Student: The target is the ribonuclease P protein component from Actinomycetota: MAGPGEGNPSRPRRKRRRLSRSGEFDKVYREGKSHASRHLVVYSFPRTGDGEEPRLGISVGRKVGGAVDRNRVKRLLREAFWATVGELPTGYDFVIVARPAAGALAAEEGERGIATALAEVLEGAGLAGGAPS

The starting antibody Fv, numbered sequentially along each chain, is: VH: QVQLKQSGPGLVQPSQSLSITCTVSGFMLVLANIHWVRQSPGKGLEWLGVIYFIGSTLYNTPFTSRLSINKDNSKSQVFFKMNSLQSNDTAIYYCARFVHGAGTLKVYWGQGTLVTVSA VL: DILLTQSPVILSVSPGERVSFSCRASQSVSNYLHWYQQRTNGSPRLLIKYATTLDSGIPSRFSGSGSGTDFTLSINSVESEDIADYYCQQHYSQRYTFGAGTKLELK

Predicted starting complex, target first:
Amino acid sequence: MAGPGEGNPSRPRRKRRRLSRSGEFDKVYREGKSHASRHLVVYSFPRTGDGEEPRLGISVGRKVGGAVDRNRVKRLLREAFWATVGELPTGYDFVIVARPAAGALAAEEGERGIATALAEVLEGAGLAGGAPS
Amino acid sequence: QVQLKQSGPGLVQPSQSLSITCTVSGFMLVLANIHWVRQSPGKGLEWLGVIYFIGSTLYNTPFTSRLSINKDNSKSQVFFKMNSLQSNDTAIYYCARFVHGAGTLKVYWGQGTLVTVSA
Amino acid sequence: DILLTQSPVILSVSPGERVSFSCRASQSVSNYLHWYQQRTNGSPRLLIKYATTLDSGIPSRFSGSGSGTDFTLSINSVESEDIADYYCQQHYSQRYTFGAGTKLELK
């Protein structure tokens, strides 16, 4: 999982920001708003502070598949999230949880399948940009 | 590398419809919003509308009755259609991607399609 | 819809002069205001993003200022390559708008 960096020595200097596995994941899970779809669950949590880039956590459990399958799903989700991040609300942290069906989706449909599933769960969560409706 | 490539006829008769296809590469269309902008003599740049990644659209108010934007994610193509063209619709038409972030912006333009509405 | 009014319509200057372009929004757009340059036969080029930040590769003679409703683009010493049309654009609203542009020309 790639994380962005900033120019501050006490912060990650990566291009993409990540949630740590310890307290940051737990906070988003416990206190964040969630939405589930067939393949994915998205959690979102507003951060204190304005204008900061979102941080992303990805969880892919063993029910998704073997290590190769899980790593594929994680990579495809990371790529898809960062490809659409400019269309999401600012000031939030996100956790995306892959449900067991995501493994088969990745194997059968690859990038496009995972990207479509991400678009669907973001829409269902009310996080998809722009549509006045 | 991100590319937006446009195709479609450049000469249109009055009252006819304009159709332009924007084919994208270097990113997944299913996750991207695609905007349309035209540039005409005298009016400069004019935002026409957007198709959001979920497929919904928003059009600039004067164009609502005659503009239709659709897409096919599997072909990475966005379809722009505008009806009832008149001479003042002569312009260069662009598809574009605006990628926003906290304090960041990148804009990718198609090459433009010169559309001339004959008198 | 948020109207962006640019003034003047035309700026005529000699090389080396300082010039300023005005953009006024009909309601606050915070700092969600961007400036583009368009030369003859070229695509629009992003110059200034979020009112004040130069885009990568833009010469330091360009600068932007303002927030809310009143914005200024400045060139502190005009060069011949700066001859172009200049547009402001907002994305505070879901419906983007552009100003009508200011043409920069040499005397």

Tutor: The structures here are modeled, so every effect on binding is a prediction, not a measurement.

Student: The first mutant is heavy-chain N33H, in CDR-H1. What does the asparagine touch, and what happens?

Tutor: The starting design has no reliable pose, so no contacts can be assigned. Predicted binding is essentially unchanged, and the placement stays uncertain with histidine.

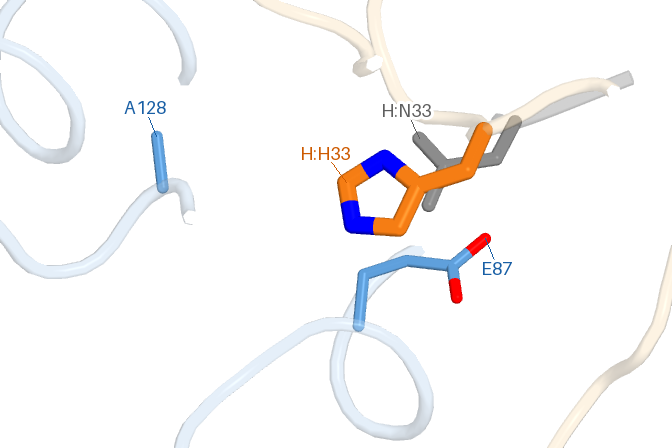
Heavy-chain N33H near target E87 and A128, with the old side chain gray, the new one orange and target residues blue. The close-ups each come from a single predicted structure, whose polar contacts are dashed; only those that persist from model to model count as bonds in the text.

Student: What about heavy-chain L31F in CDR-H1 together with F98W in CDR-H3?

Tutor: Neither original residue has a known partner. The pair is expected to hurt. Both side chains grow, but the pose remains unresolved, and this mutant cannot separate their effects.

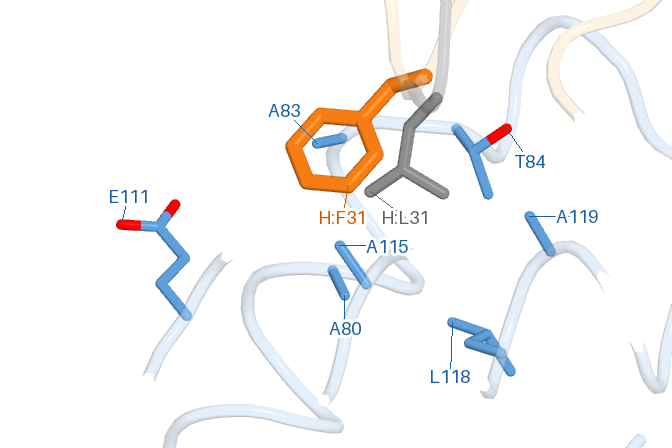
Heavy-chain L31F with target residues including A80, T84 and A115.

Student: And heavy-chain L31F alone?

Tutor: The leucine's contacts are still unknown, and predicted affinity falls. The aromatic ring is unfavorable even without F98W, though there is no dependable pose to show why.

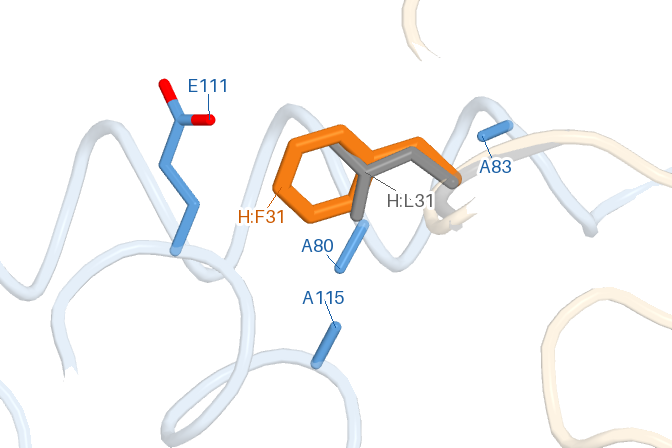
Heavy-chain L31F near target A80, A83, E111 and A115, with the old binder laid onto the new pose.

Student: How do heavy-chain H100M and A102Q fare together in CDR-H3?

Tutor: Neither the histidine nor the alanine can be placed against the target. The mutant ranks lower, and its own placement is too uncertain to explain that. The starting design remains the current lead.

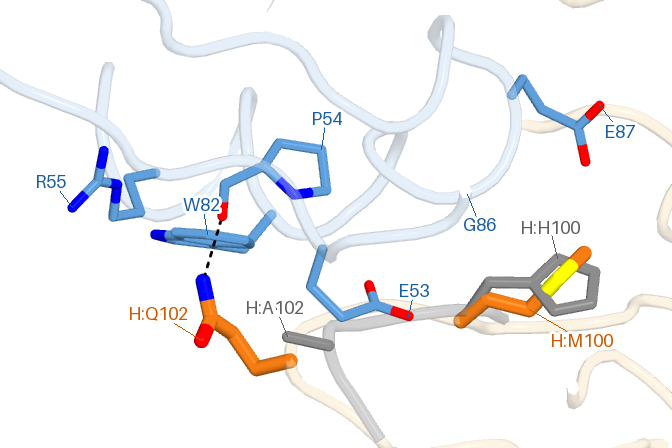
Heavy-chain H100M and A102Q near target E53, W82, G86 and E87, with the old binder laid onto the new pose.

Student: In CDR-H2, what does heavy-chain Y52F do?

Tutor: It removes the hydroxyl from a tyrosine with no established contacts. Predicted binding stays about level, and the pose is still unsettled.

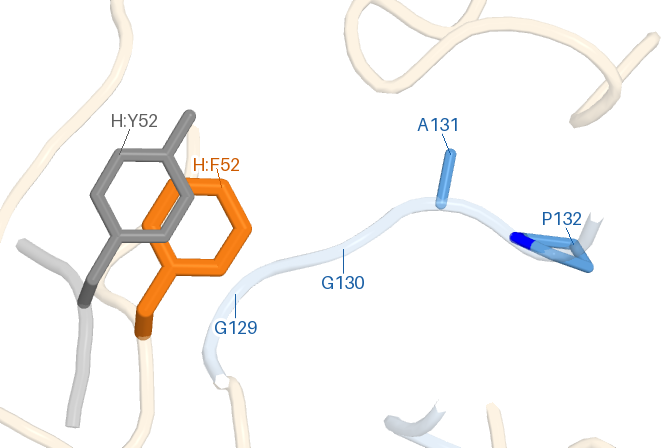
Heavy-chain Y52F beside target G129, G130, A131 and P132.

Student: And heavy-chain Y52K?

Tutor: The same unplaced tyrosine becomes a flexible, positively charged lysine. Predicted affinity rises, and this becomes the current lead. A credible pose emerges, with the lysine just grazing target A128 and G129. Such light contact hardly explains the gain, though shedding the ring or adding charge near an acidic surface might contribute.

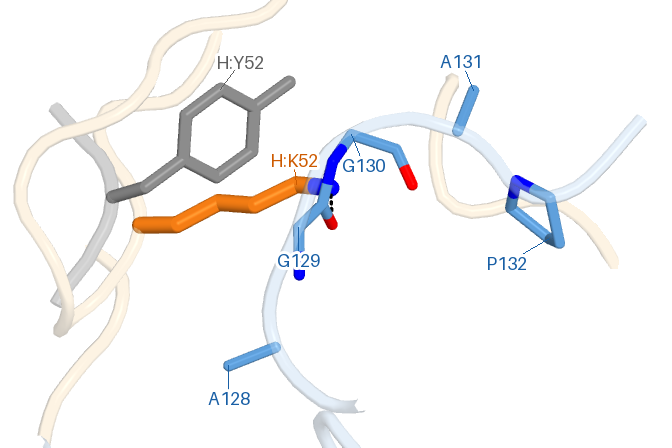
Heavy-chain Y52K beside the target stretch from A128 to P132.

Student: What does heavy-chain L31F do in this background?

Tutor: Here the leucine nestles against target A80, T84 and A115. The edit is predicted to weaken binding sharply, and the pose becomes unreliable. These small helical residues probably form a shallow pocket that accepts leucine but not a rigid ring.

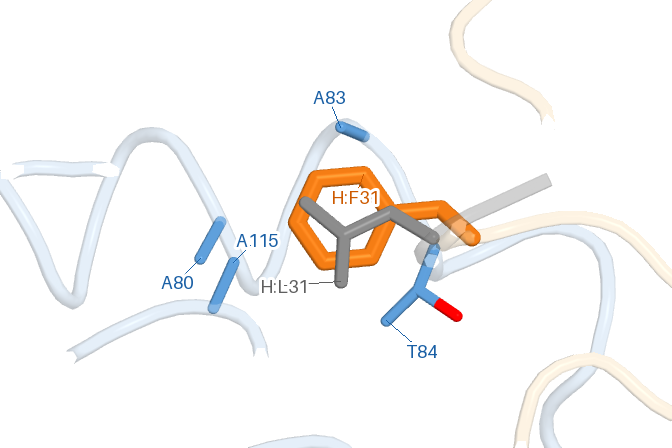
Heavy-chain L31F among target A80, A83, T84 and A115.

Student: What about heavy-chain F53Y in CDR-H2?

Tutor: The phenylalanine lies against target E87, A119, L122 and A128. Predicted affinity falls steeply, and the binder no longer has a well-defined placement. The added hydroxyl may demand room and a hydrogen-bond partner that this largely nonpolar patch cannot offer.

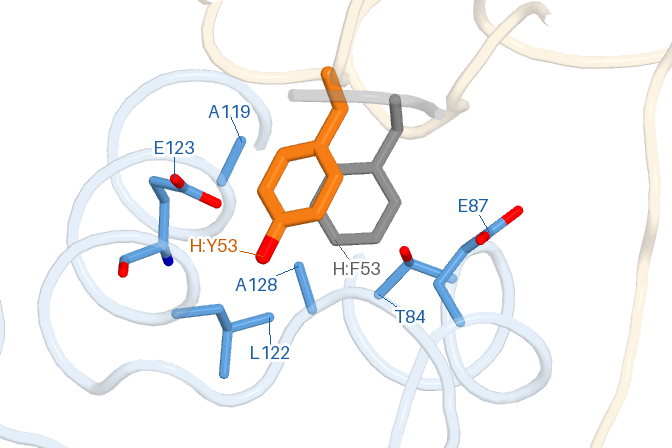
Heavy-chain F53Y with target residues including E87, A119, L122 and A128.

Student: Suppose heavy-chain I54V in CDR-H2 is combined with H100K in CDR-H3.

Tutor: The isoleucine rests on target A119 and E123, while the histidine only brushes target V85 and G86. This mutant ranks much higher and becomes the current lead. The pose shifts, with the valine meeting target E123 and A128, and the lysine lying against target G86 and forming a salt bridge with E87. Heavy-chain V30 also gains contact with target A115 and T116. The charge pairing is a plausible reason, but neither edit can take the credit alone.

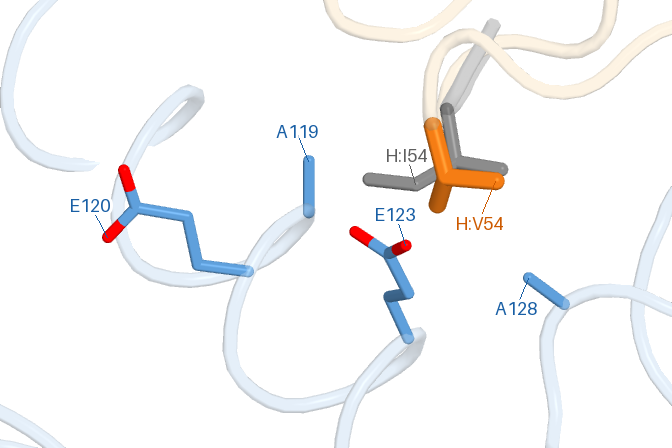
Heavy-chain I54V near target A119, E120, E123 and A128.

Student: How does heavy-chain V30Q in CDR-H1 compare?

Tutor: The valine sits on target A115 and T116, and replacing it makes little difference to predicted binding. Glutamine keeps the A115 contact and hydrogen-bonds to the backbone of target R112. That bond may simply offset the lost T116 packing. The current lead keeps valine.

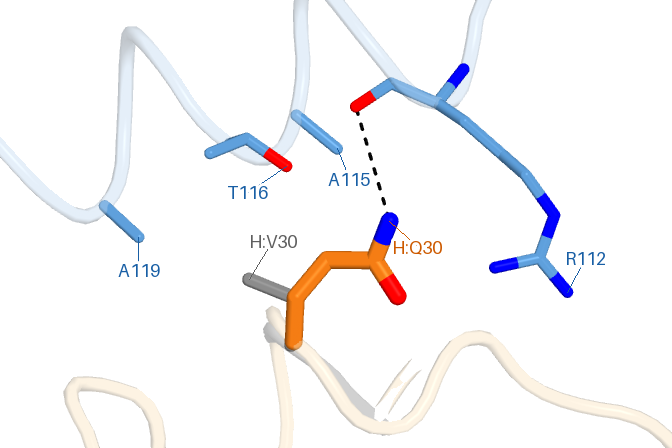
Heavy-chain V30Q with target R112, A115, T116 and A119.

Student: And heavy-chain N33E?

Tutor: In the current lead, the asparagine presses against target E87 and hydrogen-bonds to it. The edit is expected to hurt badly. Glutamate still touches E87, but the hydrogen bond gives way to two nearby negative charges, which likely repel. Heavy-chain V30 also loses contact with target T116.

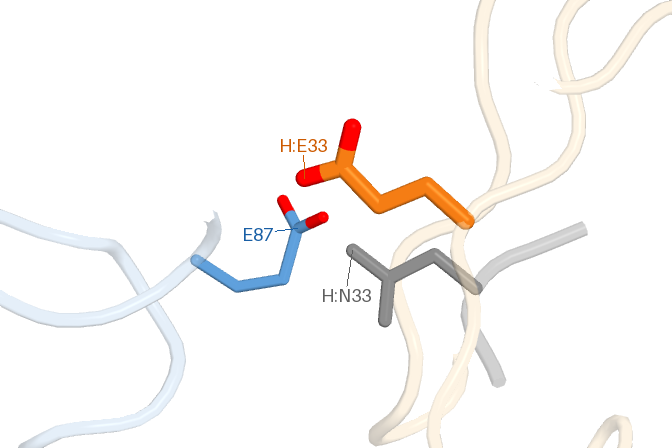
Heavy-chain N33E next to target E87.

Student: What happens with heavy-chain G103F in CDR-H3?

Tutor: The glycine has no consistent contact with the target. Predicted affinity holds roughly steady, so the edit is not kept. The ring only skims target R11, probably too lightly to matter.

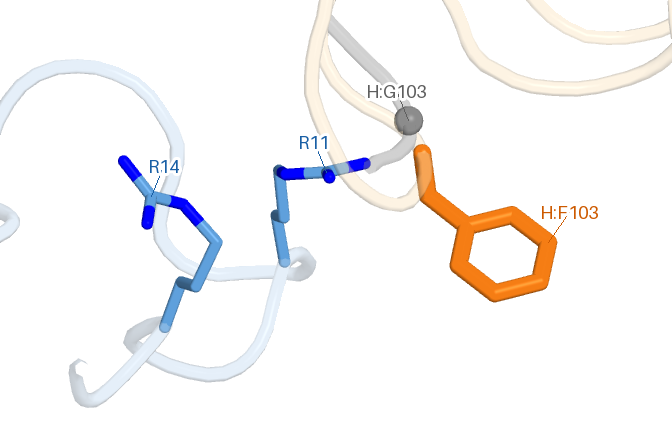
Heavy-chain G103F near target R11 and R14.

Student: What if heavy-chain L31F is paired with F98Y?

Tutor: The leucine contacts target A80, T84 and A115, and its backbone hydrogen-bonds to T84. The phenylalanine at 98 just reaches target E87. Predicted binding is greatly reduced, and the pose can no longer be trusted. Crowding at position 31 would fit the earlier mutants, but the share due to F98Y is unknown.

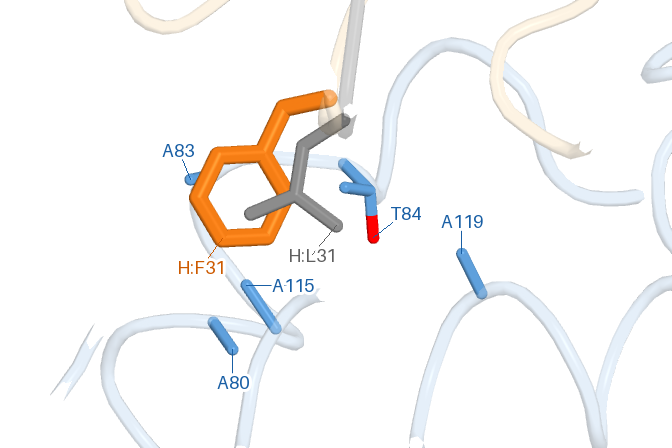
Heavy-chain L31F with target A80, A83, T84, A115 and A119.

Student: How about heavy-chain N33T?

Tutor: This replaces the asparagine that touches and hydrogen-bonds to target E87. The mutant ranks about the same, so asparagine stays. Threonine preserves both interactions, and light-chain Q94 gains a hydrogen bond to the backbone of target G130. A small, neutral hydrogen-bond donor seems to be what suits this spot.

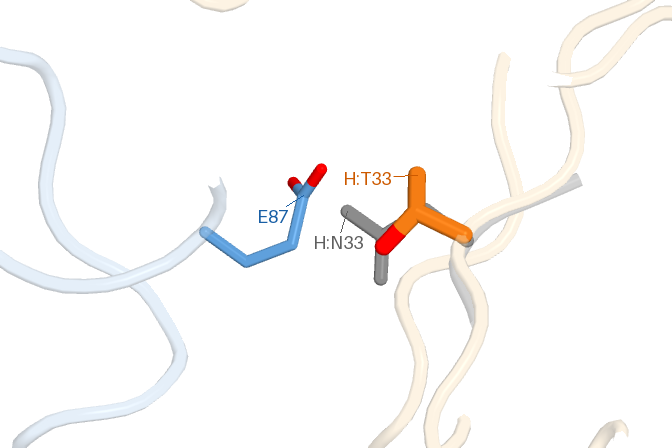
Heavy-chain N33T next to target E87.

Student: And heavy-chain F53L?

Tutor: The ring now contacts target E87, A119 and A128. The edit is predicted to strengthen binding substantially, making this the current lead. The pose shifts, and leucine keeps the contacts with both alanines while its backbone hydrogen-bonds to target E123. Heavy-chain N33 adds hydrogen bonds from its own backbone to target E87 and to the backbone of target A128. Heavy-chain V54 gains contact with target A119, while heavy-chain M28 leaves target A115. A smaller nonpolar side chain probably lets the loops settle closer, which also fits the poor result with bulkier tyrosine.

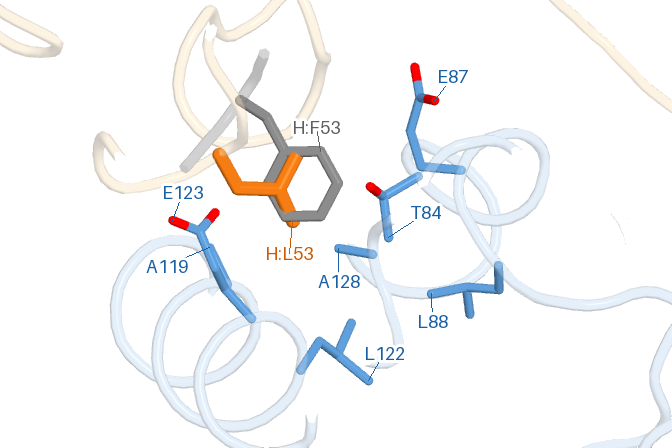
Heavy-chain F53L with target residues including E87, A119, E123 and A128.

Student: What does heavy-chain M28E in CDR-H1 do?

Tutor: The methionine lies along target E111 and R112. Predicted binding is about unchanged, and the edit is not adopted. Glutamate ends up near the negative charge of target E111, and light-chain Y96 loses its packing against target G130. The contacts don't explain why this costs so little.

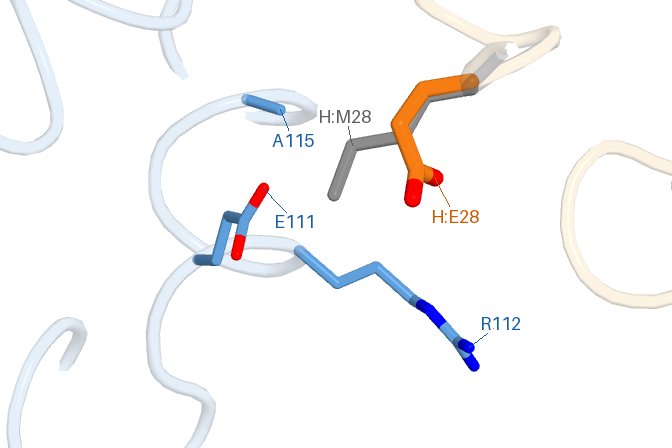
Heavy-chain M28E with target E111, R112 and A115.

Student: Which design is best overall?

Tutor: The one carrying heavy-chain Y52K, F53L, I54V and H100K. It ranks far above the start and has a confidently predicted interface: VH: QVQLKQSGPGLVQPSQSLSITCTVSGFMLVLANIHWVRQSPGKGLEWLGVIKLVGSTLYNTPFTSRLSINKDNSKSQVFFKMNSLQSNDTAIYYCARFVKGAGTLKVYWGQGTLVTVSA VL: DILLTQSPVILSVSPGERVSFSCRASQSVSNYLHWYQQRTNGSPRLLIKYATTLDSGIPSRFSGSGSGTDFTLSINSVESEDIADYYCQQHYSQRYTFGAGTKLELK

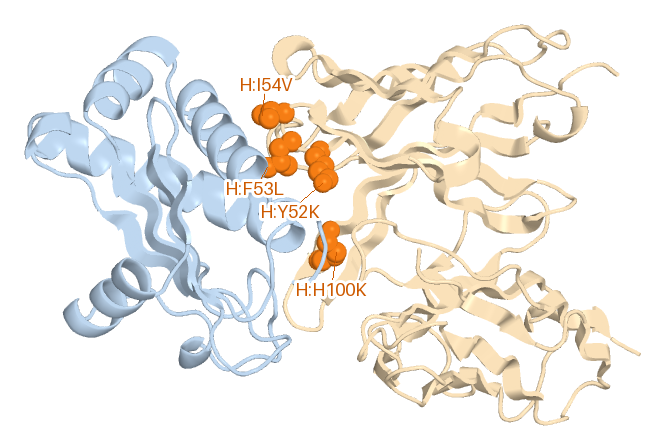
The whole final complex, with the target pale blue, the binder pale orange and side chains that differ from the start as orange spheres.

Student: So what does this target want from a binder?

Tutor: The predictions favor compact nonpolar side chains on its alanine-rich surface. That means heavy-chain L31 against target A80, T84 and A115, and heavy-chain L53 against target A119 and A128, with heavy-chain V30 and V54 packing alongside.

They also favor polar partners for two target glutamates. E87 pairs with a neutral donor at heavy-chain 33, asparagine or threonine, and with heavy-chain K100, although that lysine's benefit is only seen together with I54V. Target E123 takes hydrogen bonds from the backbone of heavy-chain residues 53 to 56 and from the S56 side chain. Lysine is preferred to an aromatic ring at heavy-chain 52. At the edge, light-chain Y32, Q94 and Y96 meet the target's tail at G129, G130 and P132, with Y32 also hydrogen-bonding to target T90.

Heavy-chain positions 28, 30 and 103 tolerate the edits tried, with no clear predicted gain. What the predictions disfavor is an aromatic ring at heavy-chain 31 or 53, and a negative charge at heavy-chain 33 facing target E87.